# Substitutions in a minibinder against a Myxococcaceae C2H2-type domain-containing protein

The target was a C2H2-type domain-containing protein from Myxococcaceae.

Target sequence: MPSHDKTRTRPERRRAPAGSTVRLEGLHVSRAAWKRLEALVAQLVRAGIPRAHRSGALDLLVLHPEVAALVLVGGCRISWCATCGAWLPTARDALAHQDEQREHVVQGFLVPPA

Starting binder: SIEELERALDELYRRFEAGELDEKDAFYEFYRLIKRAEKELGRPLDVEPFFDQFFDVVDRYLARRARRR

Folding the sequences together gives this model.
């Protein structure tokens, strides 16, 4: 895949935050995949969910596809742990998480119908 | 009893809306009240309506606070 950034001052030494991210370059996806990603971003923005951008939406699609599906449909309330990043799609998931992780911060988001 | 849970939740919401608790502490107290009620009943509750109620209160409070400041 061709690189689009031949004029960078130098090849980046690893600059990602400590072990948390990697940079994707030269990646091509189908138009259908792109449309789904953009729809997910739109729903994340409408719900006020953190990381409501392409990188966050891609992470959600890949790591938590069942949550991404709920967000794409909407008409539901979804929780997440702001402390550890766990998604908590039901009230029972949120309560169980609090039972196991007393000091974690659980946040809820209303996802409007798509 | 369910009535006792409902009264305790009303007080929790009053404290939260008065700024006496932040969202983290409010949700932890919500969790504790649900667990207590389930223990007293000896079975799980249908928690989704209470969960929705709690976060409706939180959403309303945060929207109101953002508008004032």
């Amino acid at each position: 895949m061709p690189s689009h950034d031949k004029t960078r001052t130098r090849p980046e030494r690893r600059r990602a935050p400590a072990g948390s991210t990697v940079r994707l370059e030269g990646l091509h996806v189908s138009r259908a995949a792109w449309k789904r990603l953009e729809a997910l971003v739109a729903q994340l923005v409408r719900a006020g969910i953190p990381r409501a951008h392409r990188s966050g939406a891609l992470d959600l699609l890949v790591l938590h596809p069942e949550v991404a599906a709920l967000v794409l449909v909407g008409g539901c309330r979804i929780s997440w742990c702001a402390t550890c990043g766990a998604w908590l799609p039901t009230a029972r998931d949120a309560l169980a998480h609090q039972d196991e992780q007393r000091e974690h911060v659980v946040q809820g988001f209303l996802v409007p119908p798509a | 009893s369910i009535e006792e849970l409902e009264r305790a939740l009303d007080e929790l919401y009053r404290r939260f809306e008065a700024g006496e608790l932040d969202e983290k502490d409010a949700f932890y107290e919500f969790y504790r009240l649900i667990k207590r009620a389930e223990k007293e009943l000896g079975r799980p509750l249908d928690v989704e309506p209470f969960f929705d109620q709690f976060f409706d209160v939180v959403d309303r409070y945060l929207a109101r606070r953002a508008r004032r400041r």

Every structure and outcome here came from computational prediction, with no affinity measured.

## Step 1: K24I and F51T

Together, K24I and F51T were predicted to impair binding severely. The binder's Lys24, in helix 2, had rested against target Glu103 and Val105, while Phe51, in helix 3, covered target Ala91 and Ala94. The variant could not be docked reliably. Losing either the long charged side chain or the aromatic ring could have been responsible.

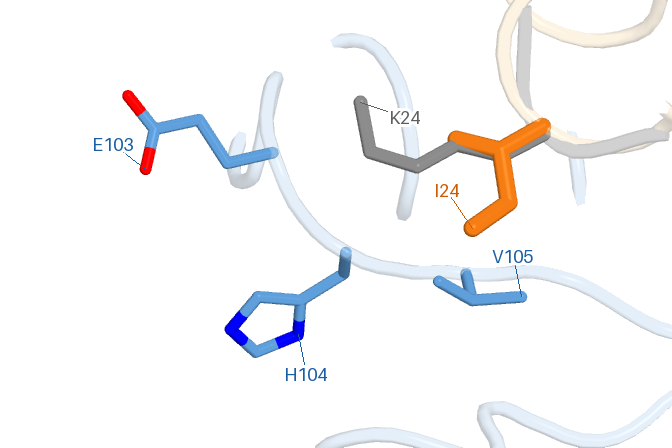
K24I near target Glu103, His104 and Val105, overlaid on the earlier pose, with the old side chain gray, the new one orange and target residues blue. Here and below, any dashes link polar atoms that lie close in one sampled model; a bond that most other predictions lack is treated as absent in the text.

## Step 2: Y28H

Y28H was also predicted to impair binding greatly. Tyr28 of helix 2 had lain against target Gln98 and Arg102, hydrogen-bonding to the arginine. With histidine, no dependable binding arrangement emerged. Its smaller ring may have lacked tyrosine's reach and contact surface.

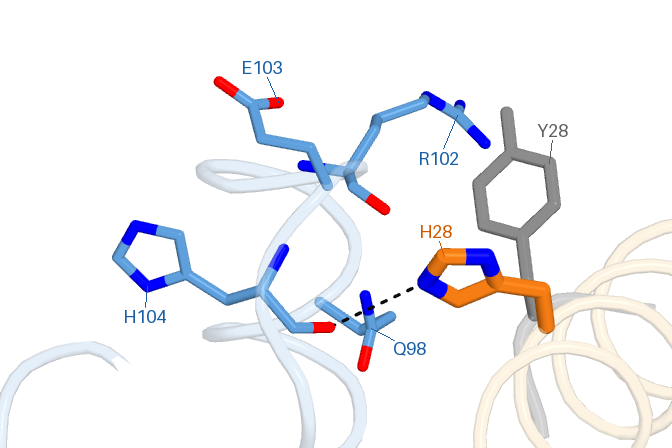
Y28H beside target Gln98, Arg102, Glu103 and His104.

## Step 3: K24N and F55E

The prediction for K24N with F55E was a sharp impairment of binding, and the complex became uncertain. Asparagine shortened the side chain facing target Glu103 and Val105. Glutamate replaced a helix 3 ring that had covered target Arg77, Gln107 and Gly108. A nearby arginine might seem to invite an acid, but this strand surface may have needed a broad, flat partner. Neither substitution was tested alone.

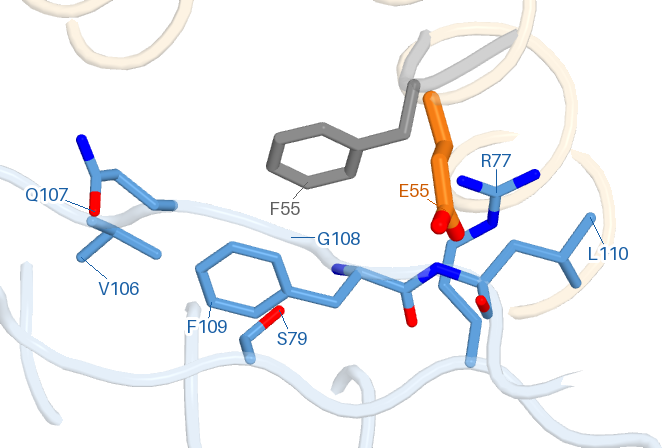
F55E overlaid on the earlier pose, near target Arg77, Ser79 and Val106 through Leu110.

## Step 4: E38G

On its own, E38G was predicted to impair binding heavily. Glu38 of helix 2 had formed a salt bridge with target Arg92, and the glycine variant had no trustworthy placement. Glycine removed the charge and also tends to destabilize helices, so both effects may have contributed.

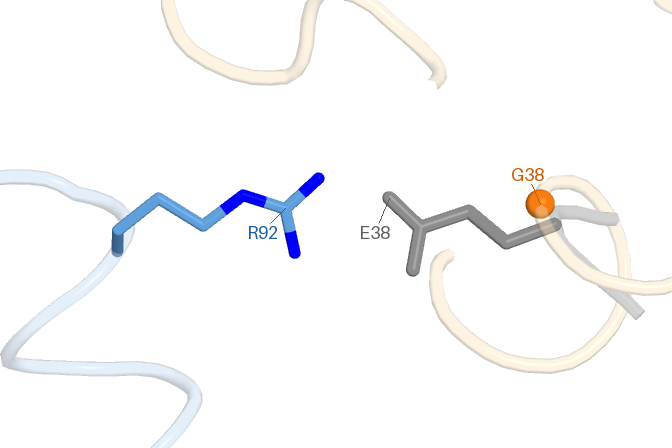
E38G overlaid on the earlier pose, opposite target Arg92.

## Step 5: F51Y and F55W

F51Y and F55W together were predicted to improve binding, and the variant became the current lead. Tyr51 kept phenylalanine's contacts with target Ala91 and Ala94, while its hydroxyl allowed a new hydrogen bond to target Ser79. Trp55 still covered target Arg77, Gln107 and Gly108, and its larger ring system also reached Val106. Both extended an existing aromatic contact, a plausible source of the gain, though their separate shares were unknown.

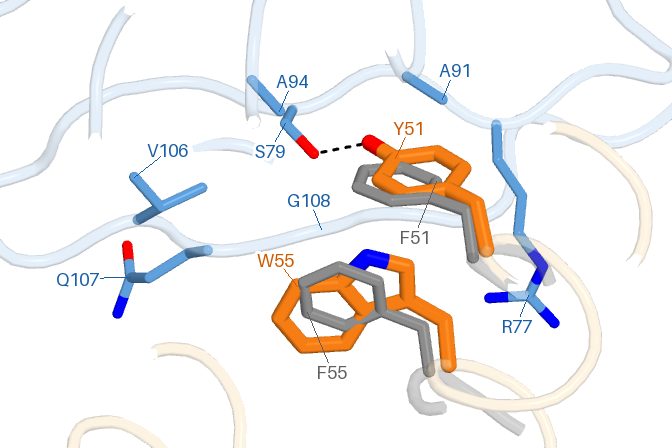
F51Y and F55W among target Arg77, Ser79, Ala91, Ala94, Val106, Gln107 and Gly108.

## Step 6: E38W

Against the new lead, E38W was predicted to impair binding drastically. Tryptophan could not replace the salt bridge to target Arg92, and the binder's position became unclear. Since tiny glycine and bulky tryptophan both fared badly, the missing negative charge was the simplest shared explanation.

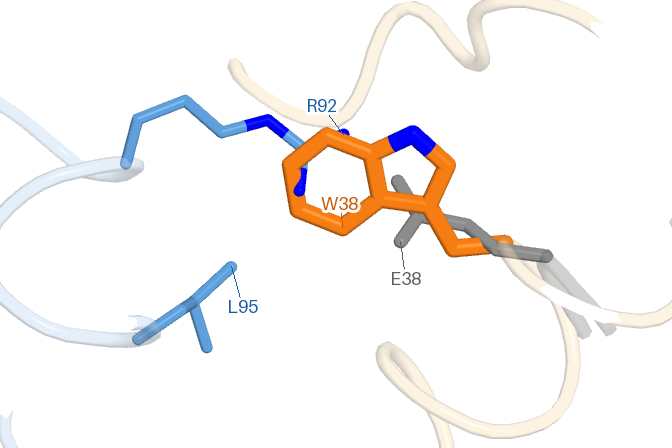
E38W overlaid on the earlier pose, near target Arg92 and Leu95.

## Step 7: V47W

A large predicted impairment of binding followed V47W. In the current lead, Val47 of helix 3 nestled against Arg92 and Leu95 on the target's helix. No convincing complex formed with tryptophan, which was probably too bulky for a space that suited valine.

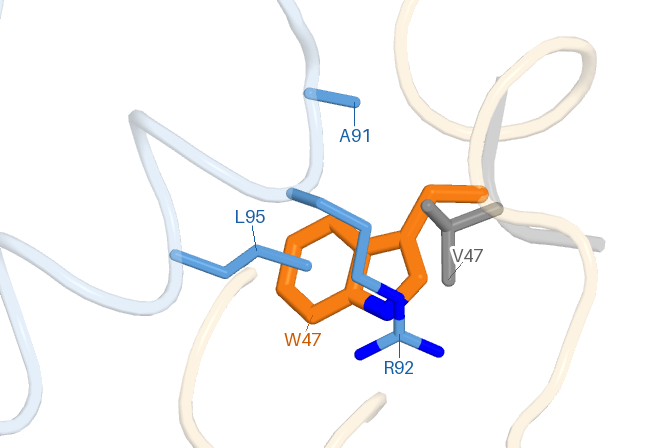
V47W overlaid on the earlier pose, beside target Ala91, Arg92 and Leu95.

## Step 8: W55F and V58I

Combining W55F with V58I was predicted to impair binding substantially. Phe55 retained the contacts with target Arg77, Gln107 and Gly108 but no longer reached Val106. Neither valine nor isoleucine at binder position 58 touched the target consistently. This suggested that tryptophan's extra reach mattered, although an indirect effect of Ile58 remained possible.

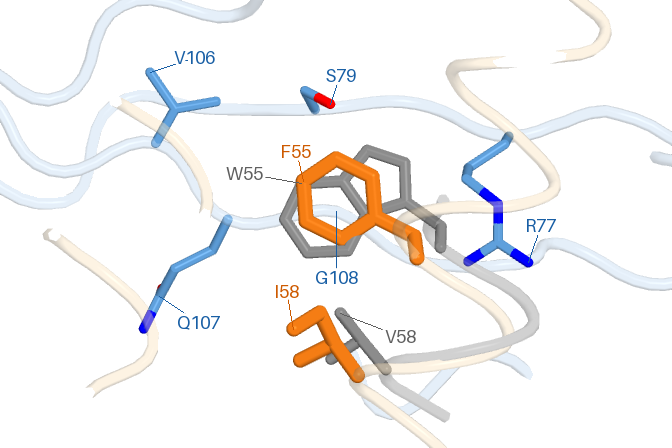
W55F and V58I, with target Arg77, Ser79, Val106, Gln107 and Gly108.

## Step 9: L45D

L45D was predicted to impair binding badly. Leu45, in the loop between binder helices 2 and 3, had made a backbone hydrogen bond to target Arg92. Aspartate could in principle keep that bond, yet the model could not settle on a complex. The contacts did not explain this, though leucine may have helped hold the loop in shape.

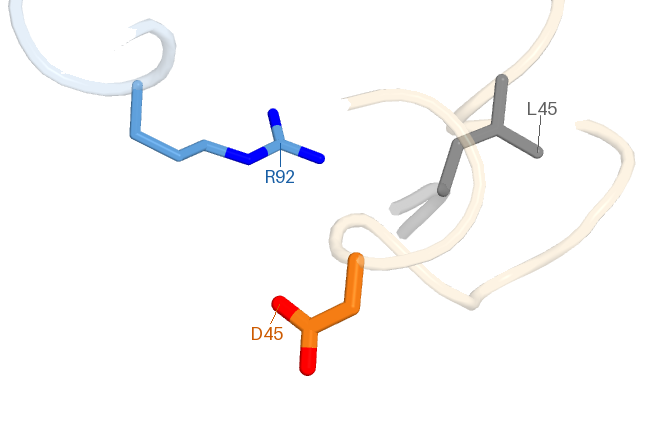
L45D overlaid on the earlier pose, next to target Arg92.

## Step 10: Y28W and W55F

Y28W paired with W55F was predicted to impair binding by a wide margin. The binder shifted on the target. Trp28 still lay against target Gln98 and Arg102 but lacked tyrosine's hydrogen bond to the arginine, and Phe55 again fell short of target Val106. Either loss could have mattered, and the result fitted a preference for tyrosine at 28 and tryptophan at 55.

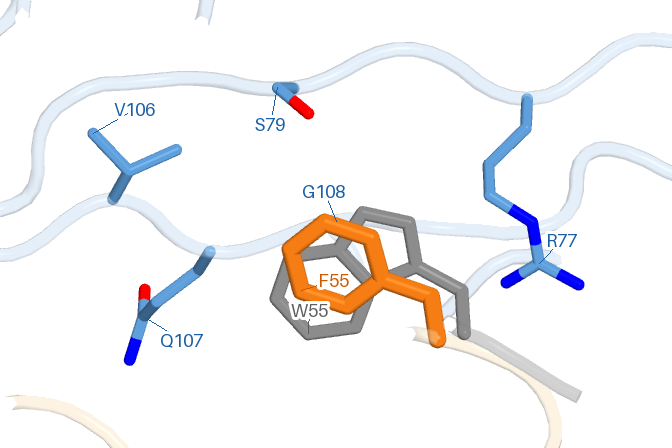
W55F near target Arg77, Ser79, Val106, Gln107 and Gly108.

## Step 11: V47T and Y51I

With V47T and Y51I, the prediction was severely impaired binding and no reliable docking. Threonine put a polar hydroxyl where valine had met target Arg92 and Leu95. Isoleucine removed both the ring covering target Ala91 and Ala94 and the hydroxyl bonded to Ser79. Both changes plausibly worsened the fit, but their effects could not be separated.

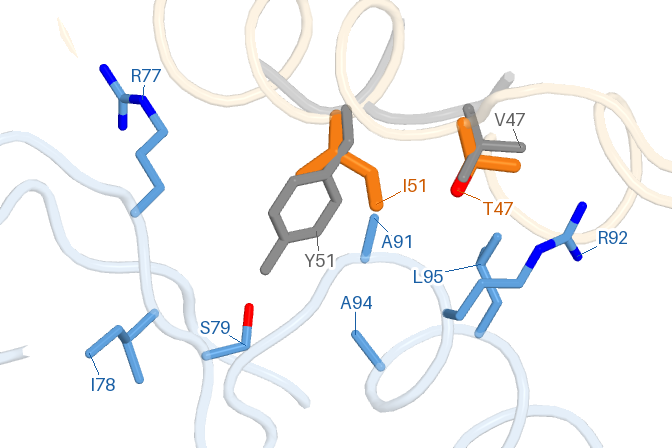
Y51I and V47T overlaid on the earlier pose, with target Arg77, Ile78, Ser79, Ala91, Arg92, Ala94 and Leu95.

## Step 12: D52S

D52S was predicted to improve binding and was carried into the current lead alongside Tyr51 and Trp55. Asp52 of helix 3 had formed a salt bridge with target Arg77 in the starting design, but by this step it only grazed that residue, as did the serine replacing it.

The contact changes lay elsewhere. Binder Glu23 gained close contact and a salt bridge with Arg8 in a target loop, and binder Leu62 also met Arg8, while binder Phe27 lost touch with target Ala94. The Arg8 contacts may have accounted for the gain, though how serine encouraged them was unclear.

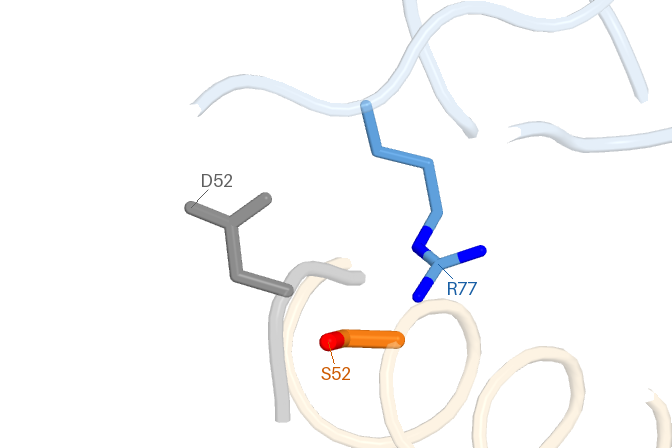
D52S beside target Arg77.

## Step 13: K35M

K35M was predicted to impair binding. In the current lead, Lys35 of helix 2 formed a salt bridge with target Asp99, whereas neutral methionine merely brushed target Arg92 and Leu95. Binder Phe27 regained target Ala94, but Glu23 and Leu62 let go of target Arg8. A similarly long side chain apparently could not stand in for the positive charge.

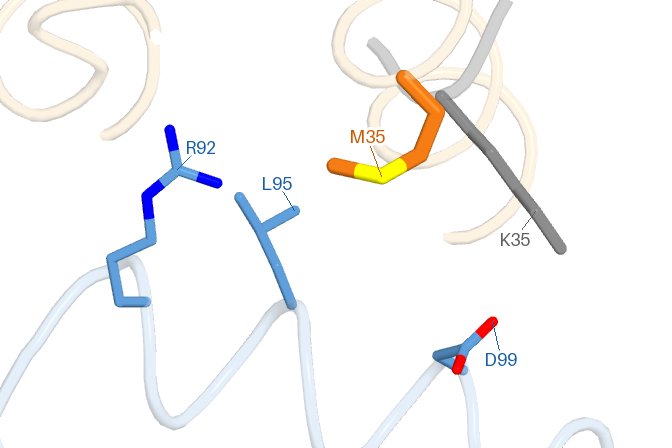
K35M near target Arg92, Leu95 and Asp99.

## Step 14: E23Y

Binding was predicted to be greatly impaired by E23Y. Glu23 of helix 2 had both leaned against target Arg8 and paired with its charge. Tyrosine can stack against arginine, but this variant had no well-defined bound position, suggesting that the site favored an acid over a bulky ring.

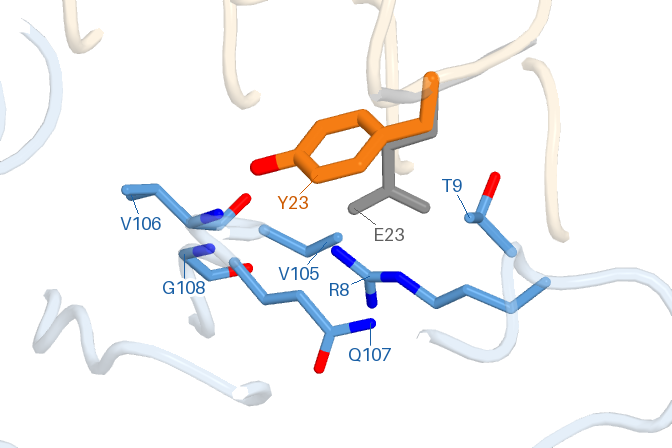
E23Y overlaid on the earlier pose, near target Arg8, Thr9 and Val105 through Gly108.

## Step 15: D22S and K35H

D22S with K35H brought a large predicted impairment of binding. The binder's loop residue Asp22 had only skimmed target Thr9, and serine made no lasting contact. Neither did His35, so the salt bridge to target Asp99 disappeared. The binder moved, Phe27 regained target Ala94, and Glu23 and Leu62 lost target Arg8. The resemblance to K35M pointed toward the missing lysine, although D22S may have contributed.

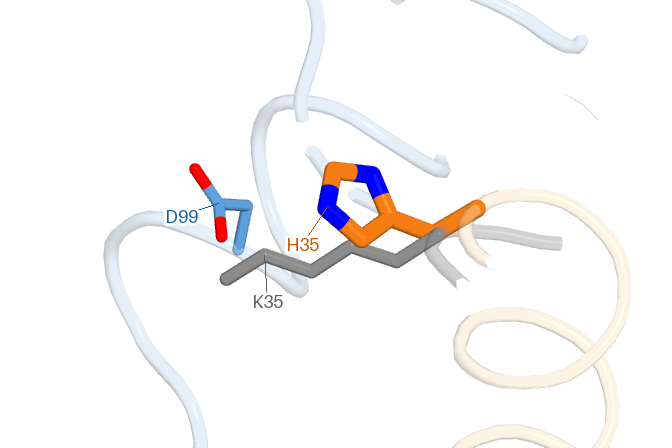
K35H opposite target Asp99.

## Step 16: F27N and E38M

The pair F27N and E38M was predicted to impair binding sharply, leaving the complex unresolved. Phe27 of helix 2 had contacted target Gln98 and Val106, a surface that small, polar asparagine would probably cover poorly. Methionine removed the charge facing target Arg92. Earlier substitutions at position 38 had been costly alone, so the role of F27N stayed uncertain.

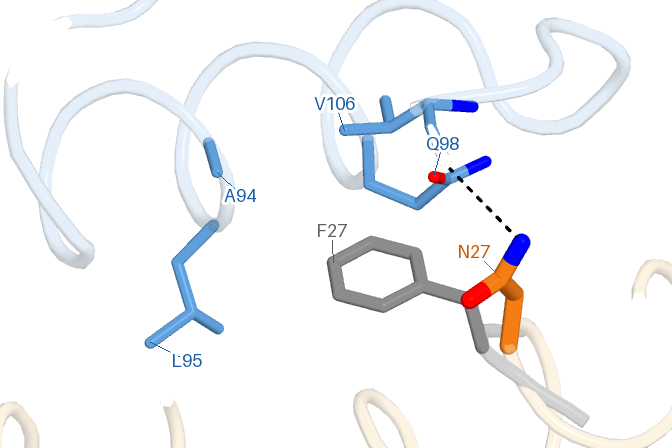
F27N among target Ala94, Leu95, Gln98 and Val106.

## Step 17: F27W and E38A

F27W together with E38A was likewise predicted to impair binding greatly. Trp27 kept target Val106, reached Ala94 and Leu95, and hydrogen-bonded to Gln98. Ala38, however, lost hold of target Arg92. The binder shifted, and the salt bridges from binder Glu23 to target Arg8 and binder Lys24 to target Glu103 also broke. Richer contacts at one position evidently did not offset these losses, though Trp27 was never tested with Glu38 intact.

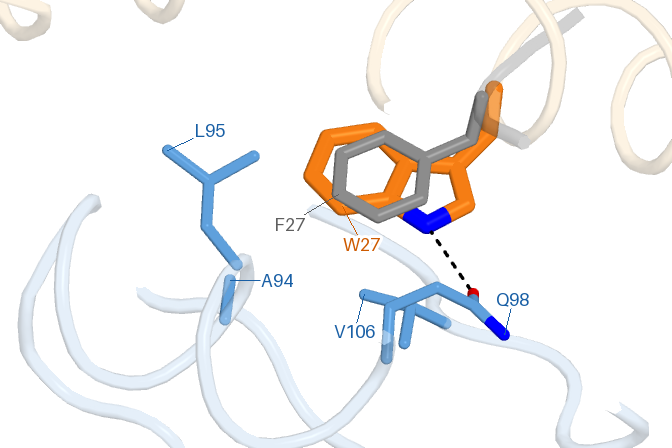
F27W among target Ala94, Leu95, Gln98 and Val106.

## Step 18: V58F

For V58F, the prediction was a major impairment of binding. Val58 of helix 3 had lightly touched target Arg8, while phenylalanine found no stable target contact. The binder changed position, with Glu23 losing target Arg8 and Glu48 no longer resting against target Ala91. The larger ring may have disturbed neighboring side chains and so altered the fit indirectly.

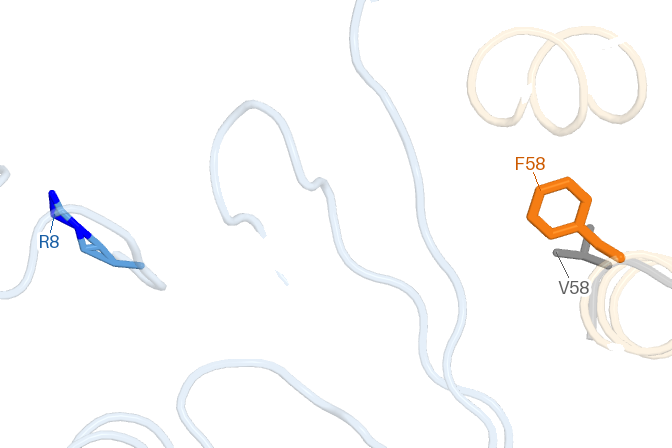
V58F near target Arg8.

## The final design

The best design was the lead from step 12, carrying F51Y, D52S and F55W. Relative to the start, it was predicted to improve binding greatly, and its interface was modelled with confidence.

Final binder: SIEELERALDELYRRFEAGELDEKDAFYEFYRLIKRAEKELGRPLDVEPFYSQFWDVVDRYLARRARRR

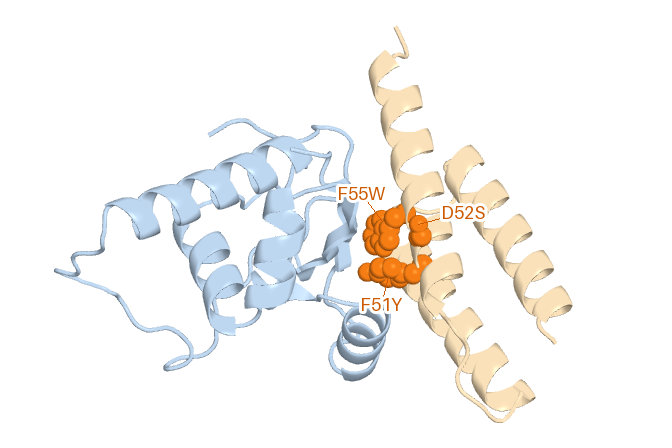
The whole final complex, with the target pale blue, the binder pale orange and side chains that differ from the start as orange spheres.

## What this target wants from a binder

The predictions favored aromatic and compact hydrophobic side chains across the target's helix and strands. On binder helix 3, that meant Tyr51 covering target Ala91 and Ala94 while bonding to Ser79, Trp55 spanning target Arg77 and Val106 through Gly108, and Val47 against target Ala91, Arg92 and Leu95. On helix 2, Phe27 met target Gln98 and Val106, and Tyr28 met Gln98 and Arg102. Binder Phe30 and Tyr31, never varied, covered target Leu95, with Tyr31 also bonding to Asp99.

They also favored complementary charges: binder Glu38 for target Arg92, Glu23 for Arg8 and Lys35 for Asp99, each supported by a single substitution. Binder Lys24 paired with target Glu103, and the untested Asp56 and Asp59 with target Arg77. At nearby binder position 52, serine was preferred to another acid.

The changes to avoid, by these predictions, were neutralizing the charges at binder positions 23, 35 and 38, adding large rings at 47 or 58, and swapping Tyr28 for histidine or Leu45 for aspartate. Smaller side chains at 51 and 55 also fared poorly, though only in combination with other substitutions.